Fitting a helical minibinder to a DUF1573 domain

A surface of prolines, alanines and valines, mixed with polar side chains and exposed backbone, poses a double problem: a binder must cover the nonpolar atoms without stranding polar groups that would otherwise bond to water. The site considered here, formed by loops and strands of a DUF1573 domain-containing protein from Cytophagales, was such a surface.

Target sequence: MKKVLFTFLISLFALAVNAQDAAGPVITFAENTYEFGDIHQGDVVEHTFKFTNTGDAPLVVTNVTTTCGCTAPKWPKEPIAPGDEGQILVKFNSRGKRGVQNKPITVYSNAKSTTRISITTNVLVDNN

Starting minibinder, 63 residues: SMIKKILKKLIKITYKIAKEYYKNEEELKLAFMKLERLEELLENKDSPKAYIAVAFTIIQILA

In silico complex, binder last:
């Protein structure tokens, strides 16, 4: 009984907050994909994805994941206030890679939607 | 500060509540990811901006 009442009251409060023009945090990226072009095997390249909190509540990036250890992201520790910008730095190590690479990056936050960005490149291998 | 102590206690309570209410393992993992980040945020910051972000996110998890 008490847990059901407590959960019900919390749910009503959250619904009321949402219904009163609260959009919550919204993460909006300036670009979804970055093209490195041709690089040489063994190169380490990096790009910074800029985003803005276009919502009306503090945005917290909770995690950024990639499909392999060849792609290493960095993200801000601070909350991003409404209207403010943040950055996600992405490094790609091409050692052991060849040809066209498309690496998705998943950005987790307290915004309603999970955001996906990506890098693409073509890894050239030298011939004698 | 007293606000930081209260928020830390609320985070611990939220872990317990989330464990009970989230039956989907994936949703529970996402909720725990948020809570771990909020703990880290409170350890590194003593500011109103951080406190508001923590409080809002706790409410969001429990909604």
């Amino acid at each position: 009984m008490k847990k059901v009442l407590f959960t019900f009251l919390i749910s009503l409060f959250a619904l009321a907050v949402n219904a009163q023009d609260a959009a919550g945090p919204v993460i909006t990226f300036a670009e979804n994909t970055y093209e490195f072009g041709d690089i040489h095997q063994g190169d380490v390249v990096e790009h910074t994805f800029k985003f803005t909190n276009t919502g009306d509540a503090p945005l917290v990036v909770t995690n950024v994941t990639t499909t392999c250890g060849c792609t290493a992201p960095k993200w801000p520790k601070e909350p991003i206030a409404p209207g403010d910008e943040g950055q996600i730095l992405v490094k790609f190590n091409s050692r052991g890679k060849r040809g066209v690479q498309n690496k998705p990056i998943t950005v987790y936050s307290n915004a309603k939607s999970t955001t996906r960005i990506s890098i693409t490149t073509n890894v050239l291998v030298d011939n004698n | 500060s007293m606000i930081k102590k209260i928020l830390k206690k609320l985070i611990k309570i939220t872990y317990k509540i989330a464990k009970e209410y989230y039956k989907n393992e994936e949703e529970l993992k996402l909720a725990f990811m948020k809570l771990e980040r909020l703990e880290e945020l409170l350890e590194n910051k003593d500011s109103p901006k951080a406190y508001i972000a923590v409080a809002f996110t706790i409410i969001q998890i429990l909604a």

Nothing was measured in a laboratory, and all structures and binding effects were computed. Each mutant was made from, and compared with, the best design up to that point, called the parent sequence. Edited positions always belong to the binder, which faced the target with its second and third helices.

The first mutant changed T to S at position 57, and predicted binding was reduced. On helix 3, T57 had donated or accepted a hydrogen bond with target N110. Serine keeps the hydroxyl and lacks only a methyl group, but the mutant could not be placed reliably, so the fate of that bond was unknown. Threonine stayed.

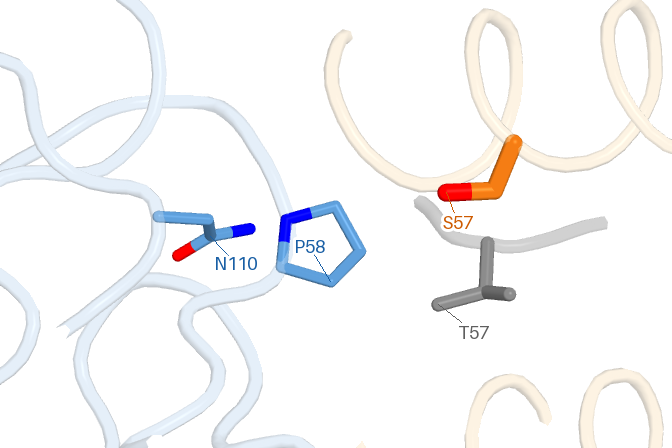
T to S at position 57 near target P58 and N110, with the old side chain gray, the new one orange and target residues blue. The close-ups each come from a single predicted structure, whose polar contacts are dashed; some don't hold up in repeat predictions, and the text doesn't count them.

Changing F to Y at position 56 improved predicted binding greatly. The phenylalanine, on helix 3, had rested against target P25 and A57; tyrosine kept these contacts and also reached target P58. Aromatic rings pack well against proline, and the hydroxyl may have suited a partly exposed position. This mutant became the parent sequence.

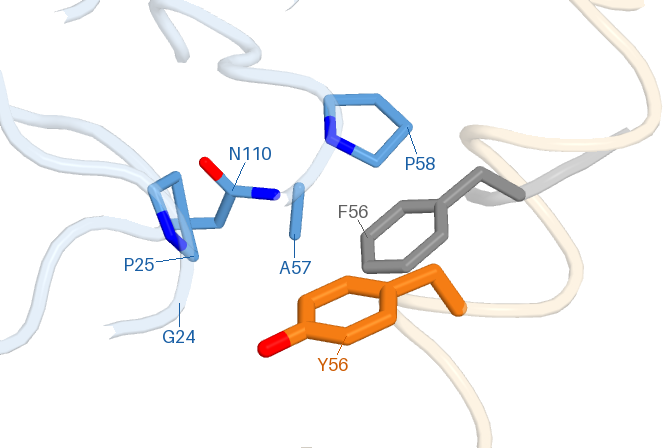
F to Y at position 56, with target G24, P25, A57, P58 and N110.

A to M at position 53, combined with Y to A at position 56, was strongly disfavored by the calculation. Binder A53 had nestled against target P58 and P79, next to the patch covered by the tyrosine. No dependable arrangement emerged for the mutant. Crowding by methionine and loss of the ring were both plausible causes, and neither edit was kept.

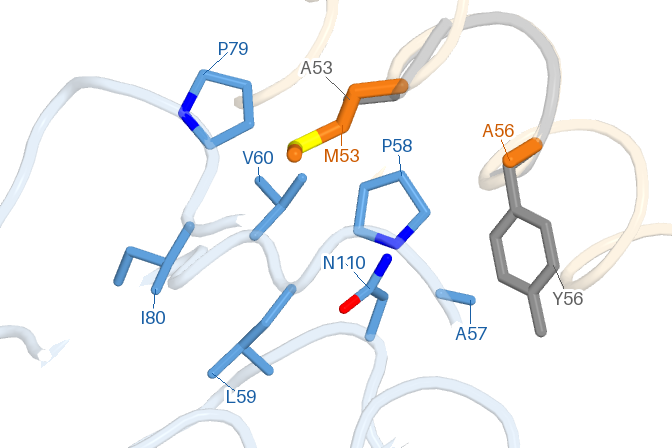
A to M at position 53 and Y to A at position 56, overlaid on the parent pose near target A57, P58 and P79.

With K to F at position 49, predicted binding improved. The lysine, early in helix 3, had only grazed target P79 and D84, whereas phenylalanine lay against target P58, P79, I80 and A81. Covering this nonpolar patch apparently outweighed the loss of a hydrogen bond from binder R37 to the backbone of target V61. The edit was carried forward.

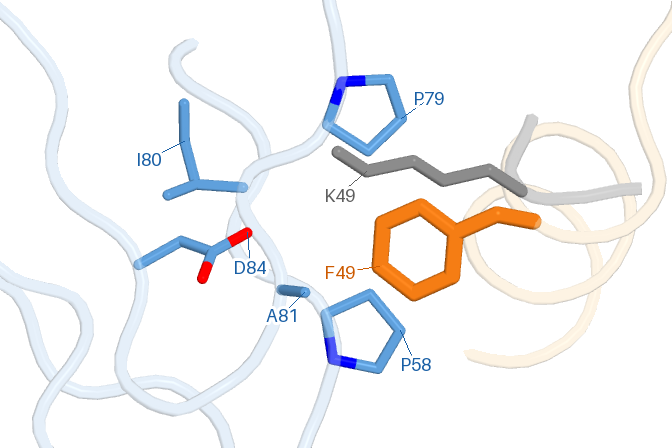
K to F at position 49, with target P58, P79, I80, A81 and D84.

The next mutant paired R to Y at position 37 with Y to T at position 56, and predicted binding fell sharply. On helix 2, Y37 preserved the arginine's hydrogen bond to the backbone of target K77 and packed against target V60 and T62. The smaller T56 held target P25 but lost A57, while binder Q60 lost its bond to the backbone of target N110. Either edit could have been responsible, and both were dropped.

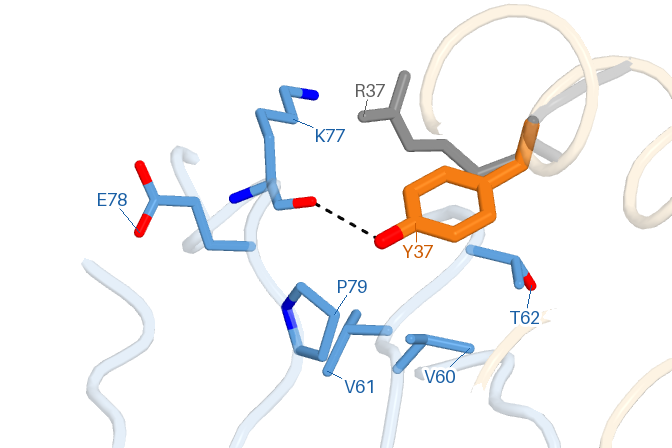
R to Y at position 37 near target V60, T62 and K77, with the parent overlaid on the mutant pose.

A to F at position 50 was disfavored. The alanine, on helix 3, had scarcely reached target P79, while phenylalanine packed against target E78 and P79, and binder L41 gained contact with target V60. These added contacts did not explain the decline, a reminder that touching more of a target need not help. The parent sequence stood.

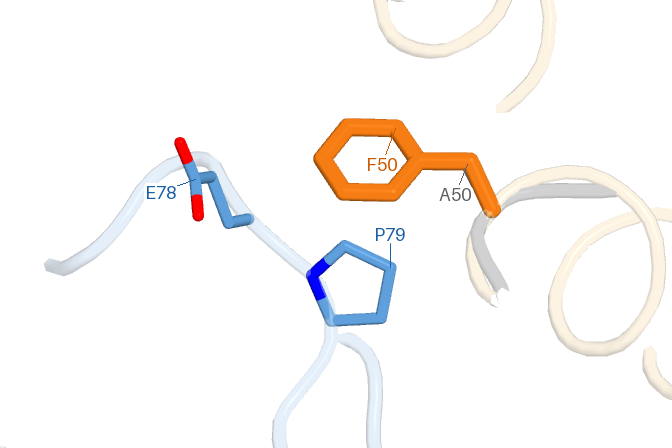
A to F at position 50 beside target E78 and P79, with the parent overlaid on the mutant pose.

Predicted binding was greatly reduced by M to I at position 33. From helix 2, methionine had stretched across the target's strand residues T62, N63 and Y108, of which isoleucine reached only T62. Both side chains are hydrophobic, so the length and flexibility of methionine probably mattered, and it was retained.

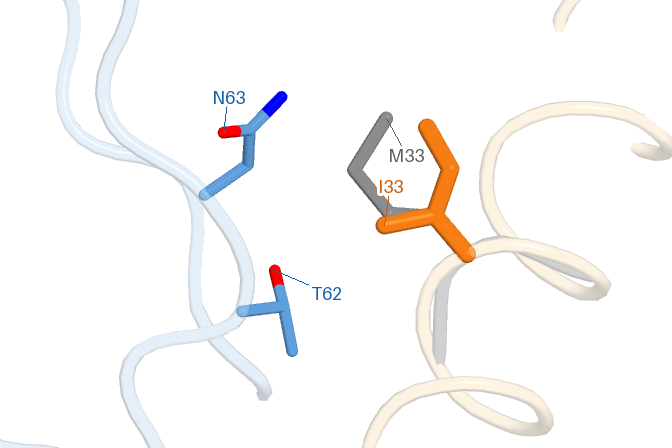
M to I at position 33 beside target T62 and N63, with the parent overlaid on the mutant pose.

R to L at position 37 reduced predicted binding by a wide margin. Arginine had lain against target T62 and K77 and bonded to the K77 backbone, despite sitting near that lysine's positive charge. Leucine removed the like-charge pairing and touched target V60 and T62, but gave up K77. Reaching that loop seemed worth the electrostatic cost, and R37 stayed.

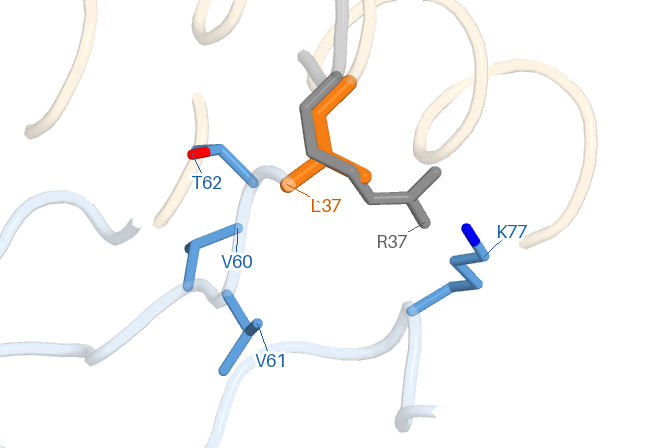
R to L at position 37, with target V60, V61, T62 and K77.

After L to M at position 30, predicted binding was essentially unchanged. Both side chains leaned from helix 2 onto target Y108, suggesting that this ring accepted either medium-sized hydrophobic partner. The parent sequence kept its leucine.

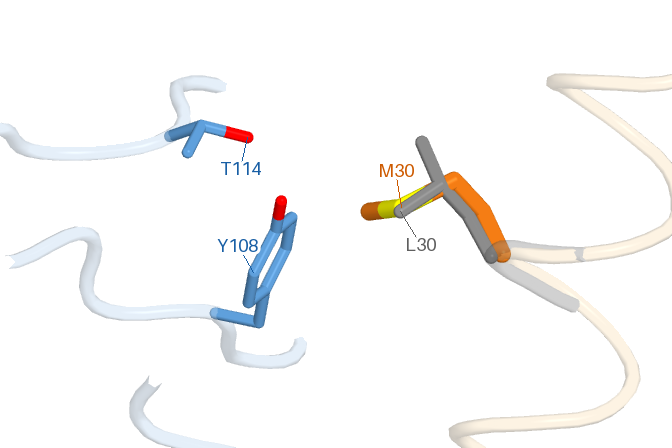
L to M at position 30, with target Y108 and T114.

Together, K to H at position 45 and A to W at position 53 were heavily disfavored. K45, in the binder's loop, had formed a salt bridge with target E78, and A53 had fitted against target P58 and P79. The mutant's placement was too uncertain to read contacts from. A mostly neutral histidine might have forfeited the bridge, or tryptophan might have been too bulky; both were discarded.

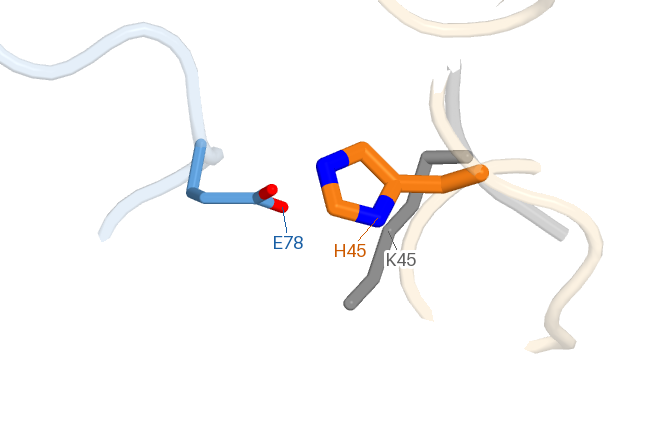
K to H at position 45 beside target E78, overlaid on the parent pose.

L to I at position 41 and I to E at position 52, made together, improved predicted binding. On helix 2, I41 kept the leucine's contact with target P79 and added target V60. On helix 3, E52 settled against target P58, which the isoleucine had only brushed; glutamate can pack through its methylene groups while leaving its charge in water. The gain could not be assigned to either edit alone, and both entered the parent sequence.

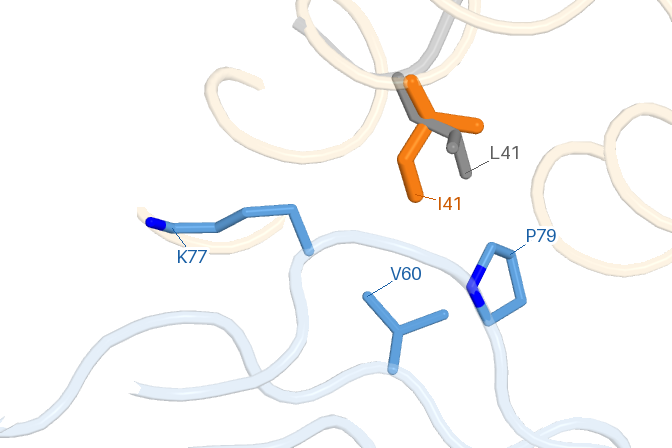
L to I at position 41, with target V60, K77 and P79.

A mutant carrying R to Q at position 37 and F to T at position 49 had much weaker predicted binding. Glutamine matched the arginine's packing against target V60, T62 and K77, and made a bond to the K77 backbone that this parent sequence lacked. Threonine, however, kept no consistent hold on the target. The contacts pointed toward loss of the F49 ring, though the edits were not separated. Neither was adopted.

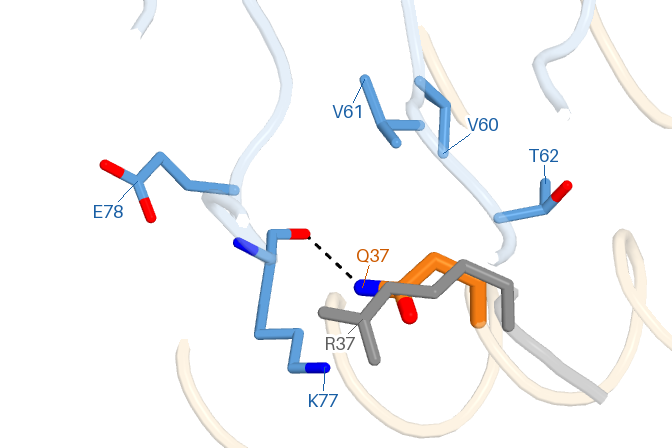
R to Q at position 37, with target V60, T62 and K77.

T to S at position 57, made this time in the current parent sequence, was strongly disfavored. Serine kept the hydrogen bond to target N110; binder Q60 gained a bond to that residue, and binder K34 lost contact with it. These shifts did not readily explain so large a drop. Since serine fared worse in both backgrounds, the methyl group may have helped orient the hydroxyl, and T57 remained.

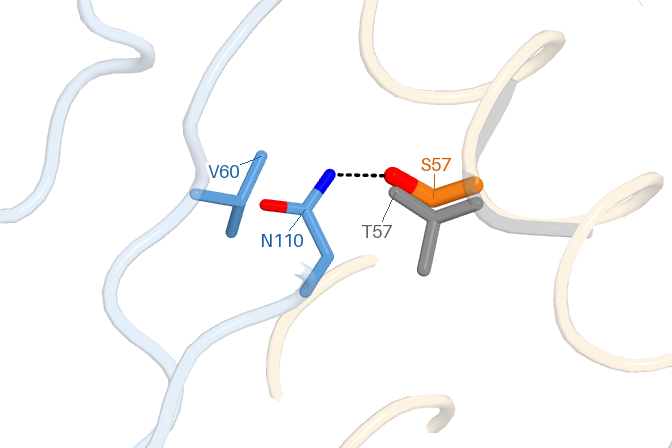
T to S at position 57 near target V60 and N110, with the parent overlaid on the mutant pose.

Changing I to Q at position 41 caused a large reduction in predicted binding. Isoleucine had pressed against target V60 and P79, while glutamine merely skimmed these and target K77. A polar amide was presumably a poor match for valine and proline, and the edit was rejected.

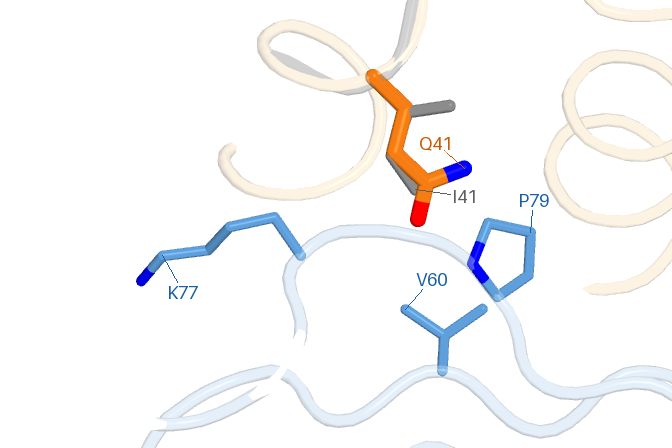
I to Q at position 41 near target V60, K77 and P79, with the parent overlaid on the mutant pose.

When Y to T at position 56 accompanied Q to K at position 60, predicted binding dropped steeply. Y56 had covered target P25 and A57, and Q60, late in helix 3, had packed against target N110 and bonded to its backbone. The mutant gave no trustworthy pose and was set aside. Every mutant that put a small residue at position 56 had fared badly, but each carried another edit too.

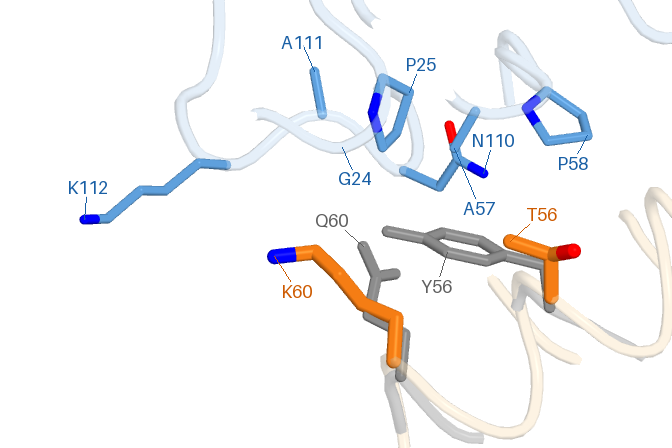
Y to T at position 56 and Q to K at position 60, overlaid on the parent pose near target P25, A57 and N110.

K to T at position 34 left predicted binding about the same. The lysine, on helix 2, had touched target T62 and N110, and threonine reached only T62. Elsewhere, binder M33 lost target T62, while binder K45 regained its salt bridge to target E78. Gains and losses may have cancelled, and the parent sequence was unaltered.

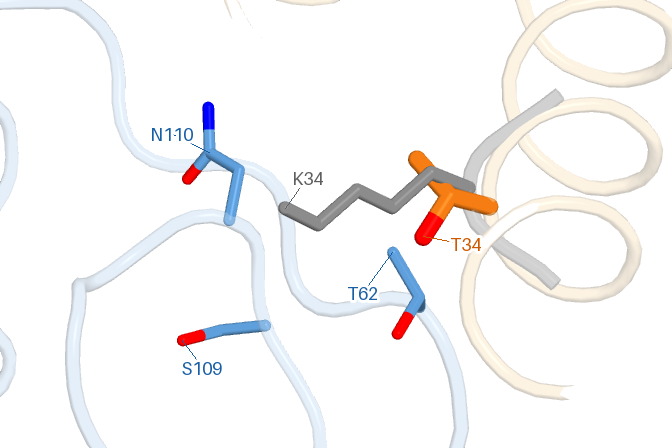
K to T at position 34, with target T62, S109 and N110.

I to W at position 41 was strongly disfavored by the calculation, so isoleucine stayed. No reliable complex was obtained, but tryptophan may have been too large for the space beside target V60 and P79. Taken with the glutamine result, this suggested that both size and polarity mattered here.

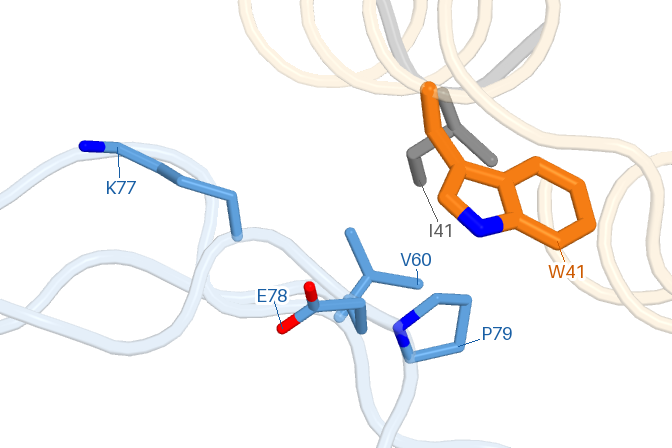
I to W at position 41, overlaid on the parent pose near target V60, K77, E78 and P79.

With K to I at position 34, predicted binding was reduced. Isoleucine retained target T62 and lost target N110. Threonine had lost the same contact without penalty, so that loss alone could not account for the result. Position 34 may have preferred a polar side chain, and lysine was kept.

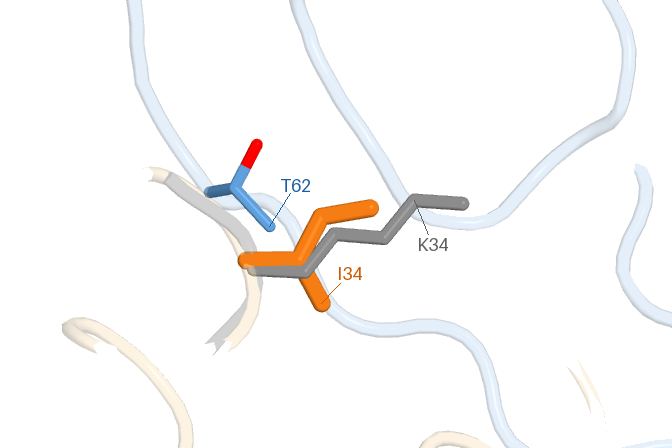
K to I at position 34 beside target T62, with the parent overlaid on the mutant pose.

Combining L to R at position 30 with F to L at position 49 lowered predicted binding. Arginine still lay against target Y108 and added a hydrogen bond to target T114. Leucine held target P58, P79 and A81 but no longer reached I80. The cost might have come from the new charge or from thinner coverage of the nonpolar patch, and neither edit was carried forward.

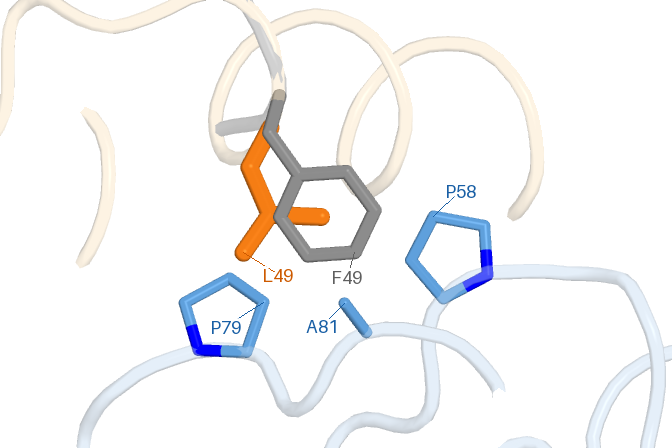
F to L at position 49 near target P58, P79 and A81, with the parent overlaid on the mutant pose.

The best design overall carried L to I at position 41, K to F at position 49, I to E at position 52 and F to Y at position 56. Its predicted binding was greatly improved over the start, and its interface was modelled with confidence.

Final sequence: SMIKKILKKLIKITYKIAKEYYKNEEELKLAFMKLERLEEILENKDSPFAYEAVAYTIIQILA

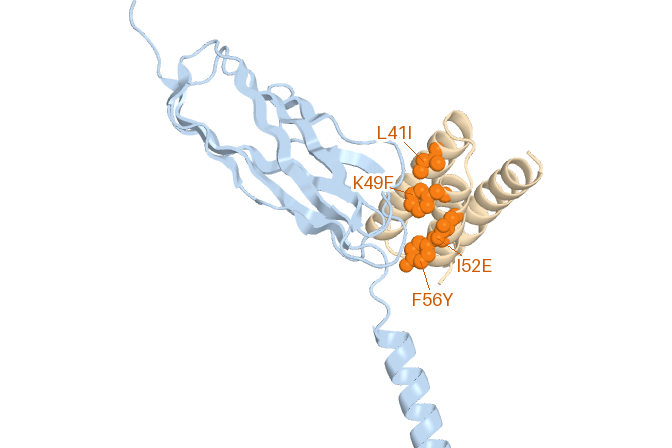
The whole final complex, with the target pale blue, the binder pale orange and side chains that differ from the start as orange spheres.

Against this target, the predictions favored aromatic rings on the proline-rich loops: binder F49 over target P58, P79, I80 and A81, and binder Y56 over target P25 and A57. Nearby, they favored a medium-sized aliphatic residue at position 41, with isoleucine preferred in combination with E52. On the target's strands, they favored a long, flexible methionine at position 33 and accepted leucine or methionine at position 30. They also favored an arginine at position 37 that reached target K77, a threonine at position 57 bonded to target N110, and lysine or threonine at position 34. Binder A53 and Q60 contributed contacts too, though they were varied only alongside other edits.

The calculation disfavored the shorter aliphatic replacements at positions 33 and 37, a polar or very bulky residue at 41, isoleucine at 34, phenylalanine at 50 and serine at 57. On the less direct evidence of paired edits, it also argued against enlarging position 53 or giving up either aromatic ring.